Mutations in a minibinder directed at phage tail assembly chaperone G

A loop tyrosine, lying next to a largely hydrophobic helical surface, marked the site on the target, phage tail assembly chaperone G from Bacillaceae. The starting binder had 79 residues in three helices. All structures and effects on binding described here were computed predictions, and none was measured.

Target sequence: MKIVFKNVEQVDGEIKVNEKVFTIPHANAKHYRQLLKFDETIDYSNMGVEEHDELVGFVCDVFQNQFTIDEFYEGIPAHETVGTLINVFAFVRTGKTPEQLMADQEEEKEKNA

Starting binder sequence: QQSYEESFRFLISIAGFLLQKYYPDEDELSEEQLRFLREEMNVVYEEYGYPYIDEDDIEDAIEEVRERRRRRRRRRRRQ

Co-folded model of the target and the binder:
């Protein structure tokens, strides 16, 4: 799984975007266990800053703390935040990226066709 | 069986995220808004390959999340 941070900087009056890529080969059972606790305790439809920070902290843990919570909030575009959390949740639940899941679906359709 | 319960918990999380994203302040949703949520959840669900969850399960997840939101908002108004 990978996550891409897109930091905006101003250099000599120009706006520039710097990309930084982080990867992780798999999540651990401890991350799956933590996700089950979130399912019991967090109302995903009504999260405040504390709940959001908790989920972002979880993302940091899944990525072996290659980045901090603040670095996540600075690096992930605001409109990509929900999709990023969903991708990490799916990765922790299945062990597969969206690309791998889509590839598996195509293979299953061909077997059944 | 375990796979189905995990899939439903995932649907609950997706419904929650999308409801907050698109309708953070709405207590009630129109039929058009509900159709939009169901379609968005189908797109997300297909992307992640949780096959054979049916549309009733998607609707049940949305309703569960909406009911949780109504309960919390009722308590706030009473305080």
């Amino acid at each position: 799984m990978k996550i891409v941070f897109k930091n905006v900087e101003q250099v000599d009056g120009e706006i520039k975007v710097n990309e930084k890529v982080f990867t992780i080969p798999h999540a651990n059972a401890k991350h799956y266990r933590q996700l089950l606790k979130f399912d019991e305790t967090i109302d995903y439809s009504n999260m405040g800053v504390e709940e959001h920070d908790e989920l972002v902290g979880f993302v940091c843990d899944v990525f072996q703390n290659q980045f901090t919570i603040d670095e996540f909030y600075e690096g992930i575009p605001a409109h990509e935040t929900v999709g990023t959390l969903i991708n990490v949740f799916a990765f922790v639940r299945t062990g597969k990226t969206p690309e791998q899941l889509m590839a598996d679906q195509e293979e299953e359709k061909e077997k059944n066709a | 069986q375990q796979s189905y319960e995990e899939s439903f918990r995932f649907l609950i999380s997706i419904a929650g995220f999308l409801l907050q994203k698109y309708y953070p302040d709405e207590d009630e949703l129109s039929e058009e808004q509900l159709r939009f949520l169901r379609e968005e959840m189908n797109v997300v669900y297909e992307e992640y390959g949780y096959p054979y969850i049916d549309e009733d399960d998607i609707e049940d997840a949305i309703e569960e999340v909406r009911e949780r939101r109504r309960r919390r908002r009722r308590r706030r108004r009473r305080q």

In the starting model, binder helix 1 lay against that tyrosine, Y44, and the target helix bearing I86 and F89. Helix 2 met the target around N87, and helix 3 reached the loop at D43 and S45. Each step mutated the best design so far, called the reference, and was compared with it.

Step 1. Binder Y48, in helix 2, rested against target I86, N87, A90, P98 and L101 and hydrogen-bonded to N87. Y48→F performed on a par with the reference in silico and was not kept. Phenylalanine lost the hydrogen bond and the L101 contact but retained the other packing, while binder E6 left target R93. The ring therefore seemed to matter more than its hydroxyl.

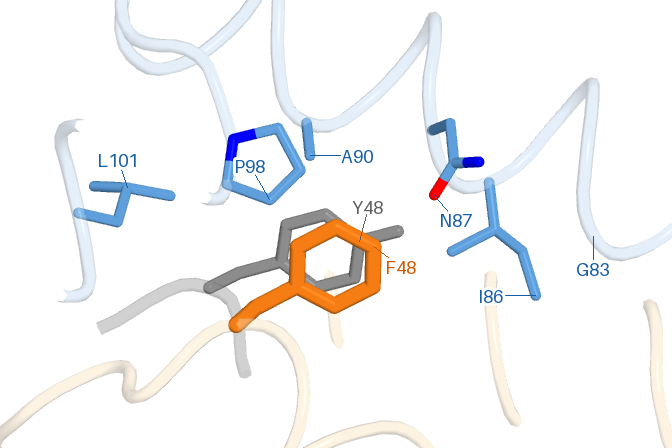
Binder Y48→F near target I86, N87, A90 and P98, with the old side chain in gray, the new one in orange and target residues in blue. Dashes in these pictures mark polar contacts in a single prediction; the text goes by what most predictions agree on, which may be fewer bonds.

Step 2. E47→D shortened a binder helix 2 residue that grazed target P98 and M102. The predicted outcome was essentially unchanged, and the reference stood. Aspartate brushed only P98, suggesting that reach counted for little at this edge of the interface.

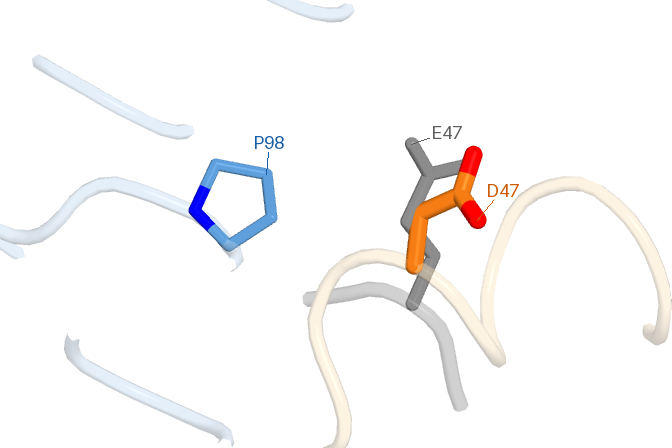
Binder E47→D beside target P98.

Step 3. G16→L and Q20→L were combined in binder helix 1. G16 had lightly touched target Y44 and S45, while Q20 lay along S45, N46 and M47 and hydrogen-bonded to the M47 backbone. The variant greatly underperformed the reference in silico and could not be placed reliably on the target. Leucine could have crowded the loop at position 16 or cost the hydrogen bond at position 20, but these effects were not separated.

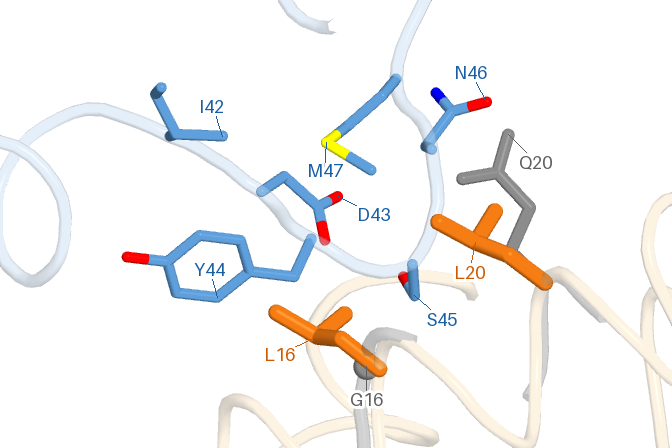
Binder G16→L and Q20→L, overlaid on the earlier pose, with target Y44, S45, N46 and M47.

Step 4. E46→D altered a binder helix 2 residue in marginal contact with target Q105, and Y52→L a loop residue with no steady target partner. Together they underperformed by a wide margin in the prediction, leaving the binding arrangement uncertain. The sparse original contacts did not explain this.

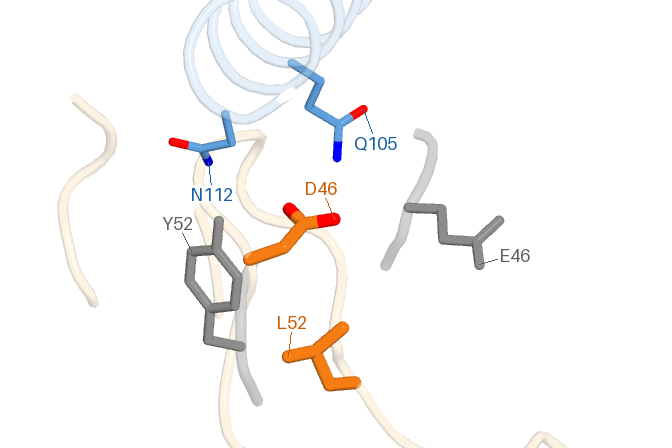
Binder E46→D and Y52→L, overlaid on the earlier pose, with target Q105 and N112.

Step 5. F17→L was paired with K21→S in binder helix 1. F17 had occupied a hydrophobic pocket of target Y44, M47, L55, V82, L85, I86 and F89, and K21 leaned on V82. The pair matched the reference in silico and was not carried forward. L17 retained Y44, L85 and F89, S21 only skimmed V82, and binder Q20 gained a hydrogen bond to the target N46 backbone. Apparently the pocket did not need to be filled completely.

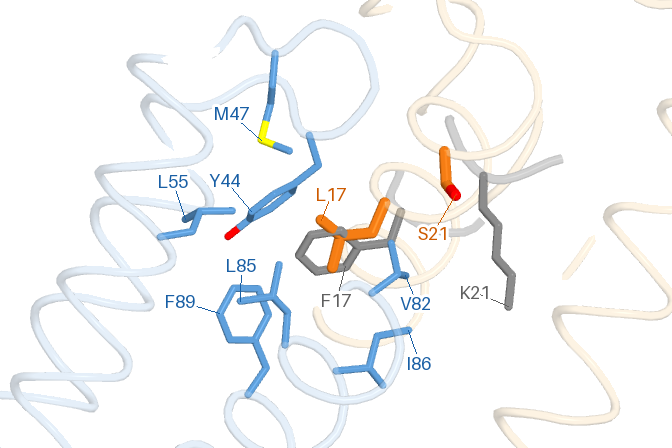
Binder F17→L and K21→S with target Y44, V82, L85 and F89.

Step 6. R68→Y replaced an arginine of binder helix 3 that had no persistent target contact. In silico, the mutant underperformed severely, and no dependable complex emerged. Direct contacts offered no explanation, although an effect on the binder's own fold was possible.

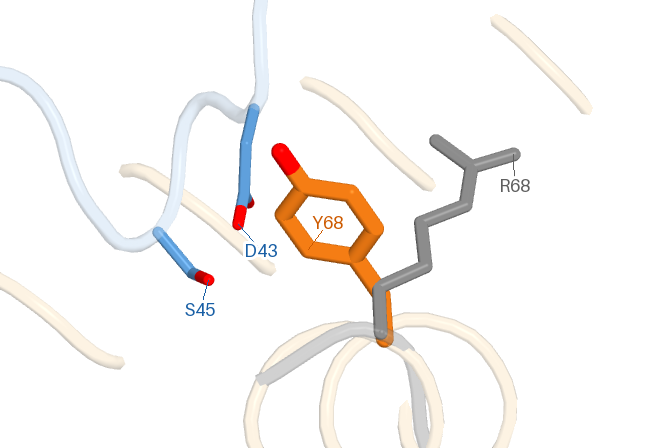
Binder R68→Y, overlaid on the earlier pose, with target D43 and S45.

Step 7. G16→V was made alone, at the binder glycine that just reached target Y44 and S45. It strongly underperformed in the model, with no well-defined placement. Glycine's lack of a side chain probably let helix 1 approach the target loop closely, a reading also consistent with the leucine variant in step 3.

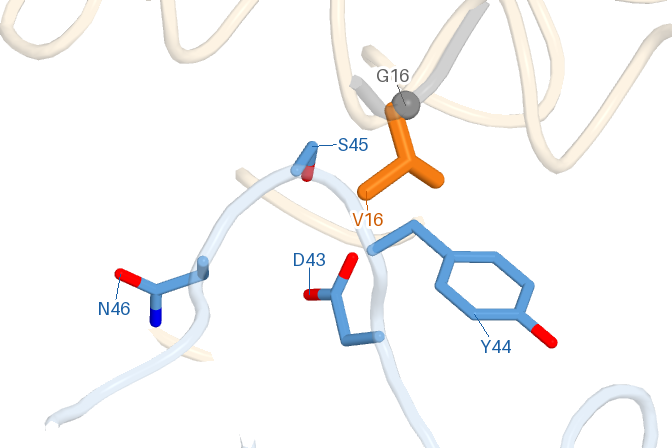
Binder G16→V, overlaid on the earlier pose, with target D43, Y44, S45 and N46.

Step 8. F17→M changed the binder's pocket residue, and R72→K changed a helix 3 residue that lay against target D43 and formed a salt bridge with it. The computed result was level with the reference, which was retained. M17 contacted target Y44, L85 and F89, as leucine had, and K72 preserved the salt bridge. Both mutations seemed to conserve the essential chemistry.

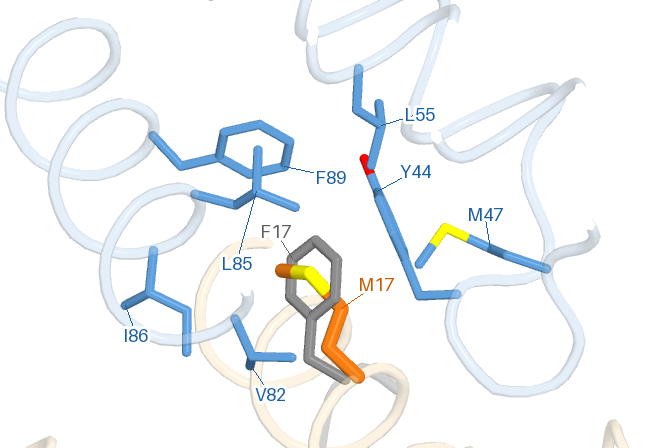
Binder F17→M among target Y44, M47, L85 and F89.

Step 9. Y48→R and V65→E introduced charges into the binder. Y48 had covered the target patch around I86, A90 and P98, while V65, in helix 3, grazed S45. This variant underperformed heavily in silico, and its position on the target was unresolved. Arginine may have suited the mostly nonpolar patch poorly, or glutamate may have disturbed helix 3 packing.

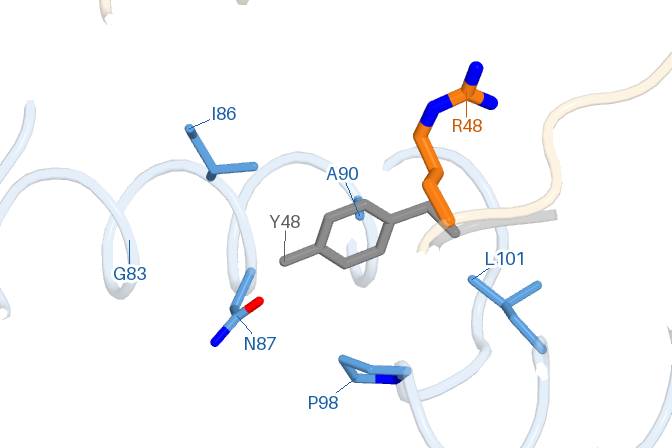
Binder Y48→R, overlaid on the earlier pose, with target I86, N87, A90 and P98.

Step 10. E6→Y and Y50→T changed a binder helix 1 residue touching target Y32 and R93 and a loop residue touching T94. The double mutant underperformed the reference in silico. Y6 contacted Y32 and T94 but not R93, while T50 only brushed L101 and Q105. Losing an acid near target R93 or the ring at binder position 50 could each have contributed.

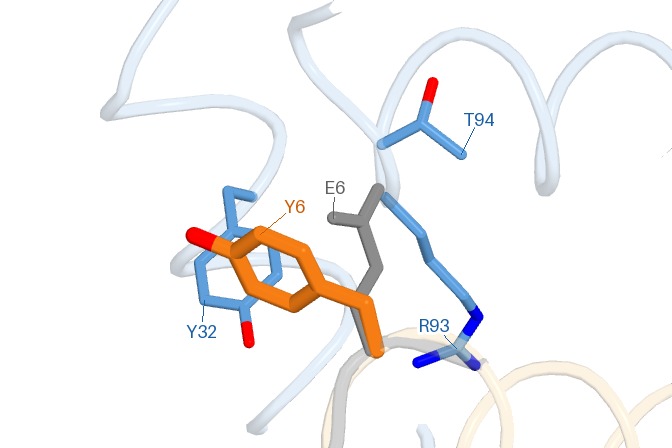
Binder E6→Y with target Y32, R93 and T94, the old binder overlaid on the new pose.

Step 11. F17→I, in the hydrophobic pocket, accompanied V65→Y, at the binder position bordering target S45. The prediction had this pair greatly underperforming, without a trustworthy binding geometry. Isoleucine, which branches near the backbone, might have fitted less well than leucine or methionine. Alternatively, position 65, also mutated in step 9, might have needed a small nonpolar residue.

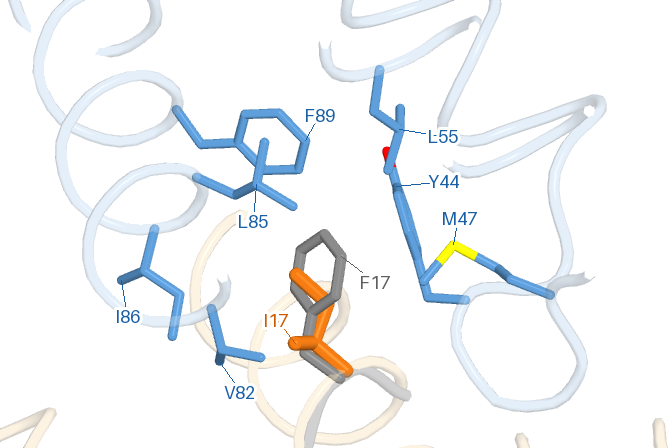
Binder F17→I among target Y44, V82, L85, I86 and F89.

Step 12. F17→R alone put a charged binder side chain where the ring had met target Y44, L85, F89 and their neighbours. It underperformed drastically in silico and yielded no reliable complex. The likely cause was the cost of burying a charge in a nonpolar pocket with no acidic partner.

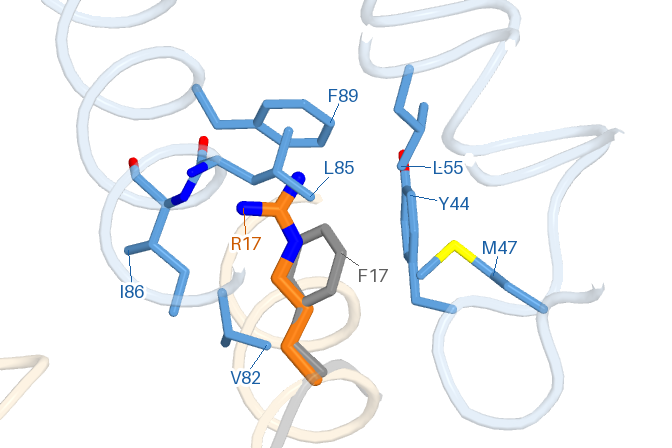
Binder F17→R, overlaid on the earlier pose, with target Y44, L55, L85 and F89.

Step 13. F10→L removed a binder helix 1 ring that sat against target I86, A90 and R93. The mutant was comparable to the reference in the model and was not adopted. L10 contacted F89 and A90, and binder E6 lost its contact with target R93. A smaller hydrophobic residue apparently sufficed by finding neighbouring surface.

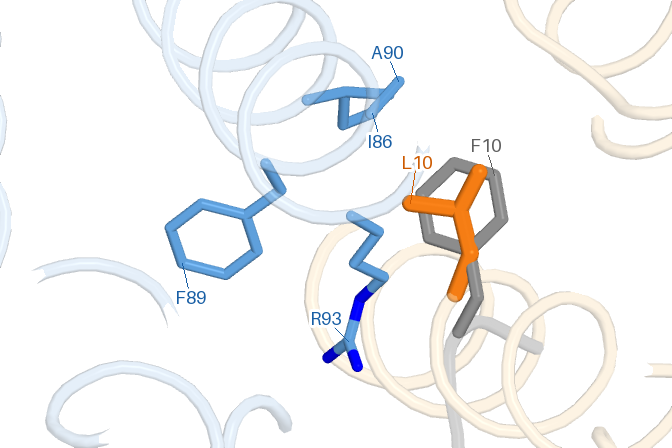
Binder F10→L with target I86, F89, A90 and R93.

Step 14. S13→H enlarged a binder helix 1 residue nestled against target Y44 and F89, and R76→Y replaced a helix 3 residue that skimmed N46. The combination underperformed by a large margin in silico and could not be positioned with confidence. Histidine may have been too bulky beside the aromatic rings, though a contribution from position 76 could not be excluded.

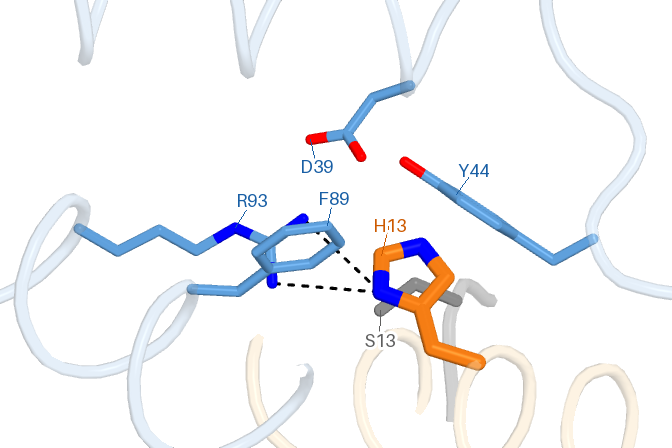
Binder S13→H with target D39, Y44, F89 and R93.

Step 15. S13→H, facing target Y44 and F89, was next combined with Q20→N, which shortened the binder side chain bonded to the target M47 backbone. This variant also greatly underperformed in the prediction, with no settled placement. The shared histidine pointed to crowding at position 13, but it was never tested alone, and asparagine might have fallen short of M47.

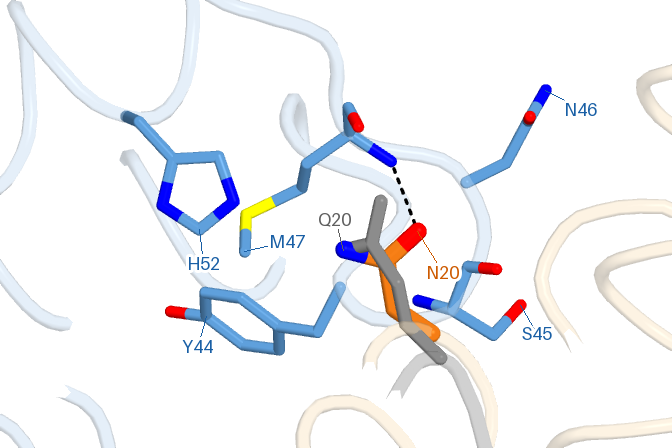
Binder Q20→N with target S45, N46 and M47.

Step 16. R72→T replaced the binder helix 3 arginine that had rested on target D43 and formed a salt bridge with it. The mutant greatly outperformed the reference in silico and took its place. T72 hydrogen-bonded to D43 and contacted N46. Elsewhere, binder R76 gained a salt bridge with target E51, and binder E6 lost its packing against target Y32. The short polar side chain may have let helix 3 settle against the loop in a way that the longer arginine and lysine did not.

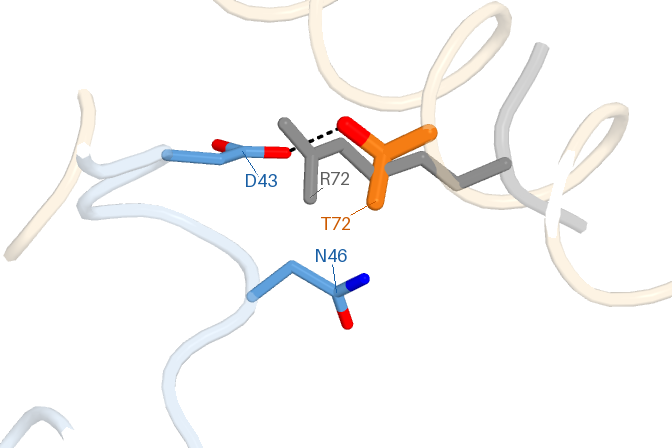
Binder R72→T with target D43 and N46.

Step 17. Q2→M and F17→L were added to the binder carrying T72. Q2, in the N-terminal loop, had lacked a steady target contact, while F17 filled the hydrophobic pocket. The pair outperformed the reference in silico, and both mutations were carried forward. M2 lay against target R93 and T94, and L17 against Y44, L85 and F89. Because leucine had been part of a neutral pair in step 5, the added methionine contacts were a plausible source of the gain, but neither mutation was isolated.

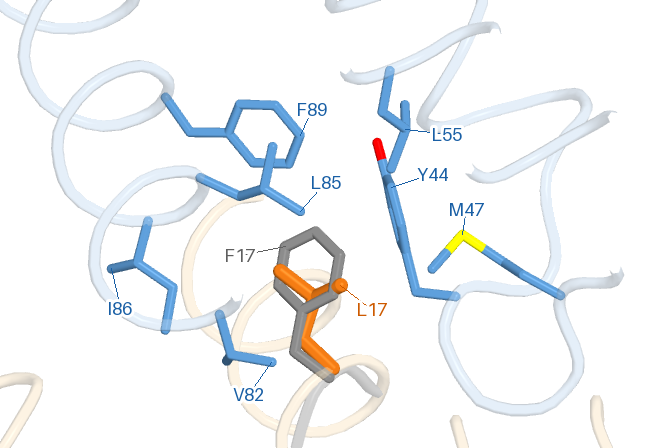
Binder F17→L among target Y44, L85 and F89.

Step 18. E47→R reversed the charge of the binder residue at the fringe of target P98 and M102. The computed outcome was about the same, so the reference stayed. Arginine made only glancing contacts with target N87, P98, L101 and M102. Together with step 2, this suggested a peripheral position with little preference for charge or length.

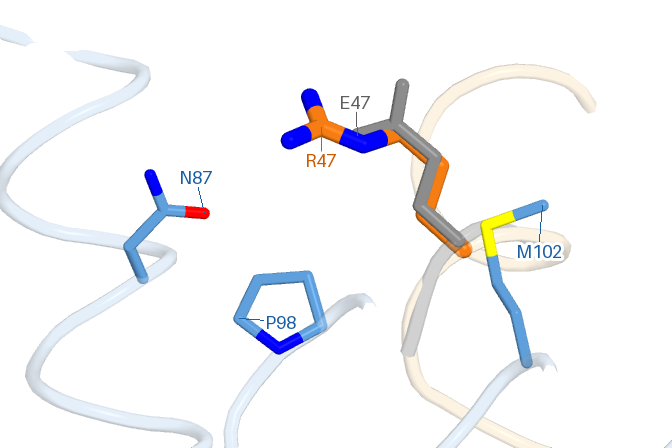
Binder E47→R with target N87, P98 and M102.

The best design overall came from step 17. It carried Q2→M, F17→L and R72→T, greatly outperformed the starting binder in silico, and had a confidently predicted interface.

Final binder sequence: QMSYEESFRFLISIAGLLLQKYYPDEDELSEEQLRFLREEMNVVYEEYGYPYIDEDDIEDAIEEVRERRRRTRRRRRRQ

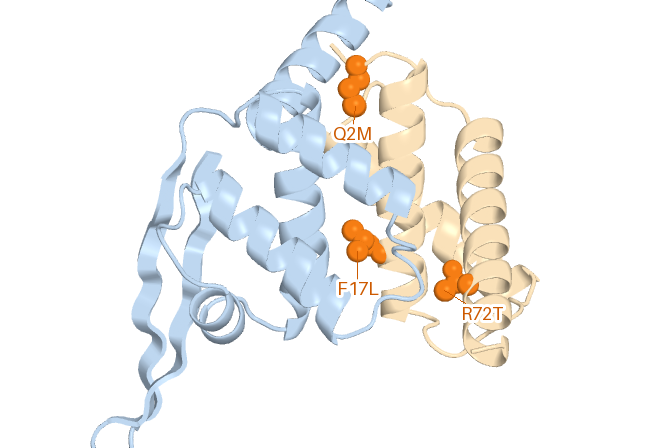
The whole final complex, with the target in pale blue, the binder in pale orange and the side chains that differ from the start as orange spheres.

The predictions favored a hydrophobic center flanked by polar contacts to the target loop. Binder position 17, facing target Y44, L85 and F89, accepted phenylalanine, leucine or methionine. Position 10 accepted phenylalanine or leucine near target A90, and position 48 accepted tyrosine or phenylalanine over target I86 and P98. Methionine at position 2 may have usefully extended this surface to target R93 and T94.

Along the target loop, the favored design kept small residues at binder positions 13 and 16 and a glutamine at position 20 that reached the M47 backbone. The clearest predicted gain came from a short polar threonine at position 72, beside target D43 and N46. Around it, binder R69, R73 and R76 hydrogen-bonded to target S45 or N46, and R76 paired with target E51.

The predictions disfavored arginine at binder position 17, added bulk at 16 and, for reasons the contacts did not reveal, tyrosine at 68. Evidence from paired mutations also argued, less conclusively, against histidine at 13, isoleucine at 17, arginine at 48 and replacing Q20 or V65.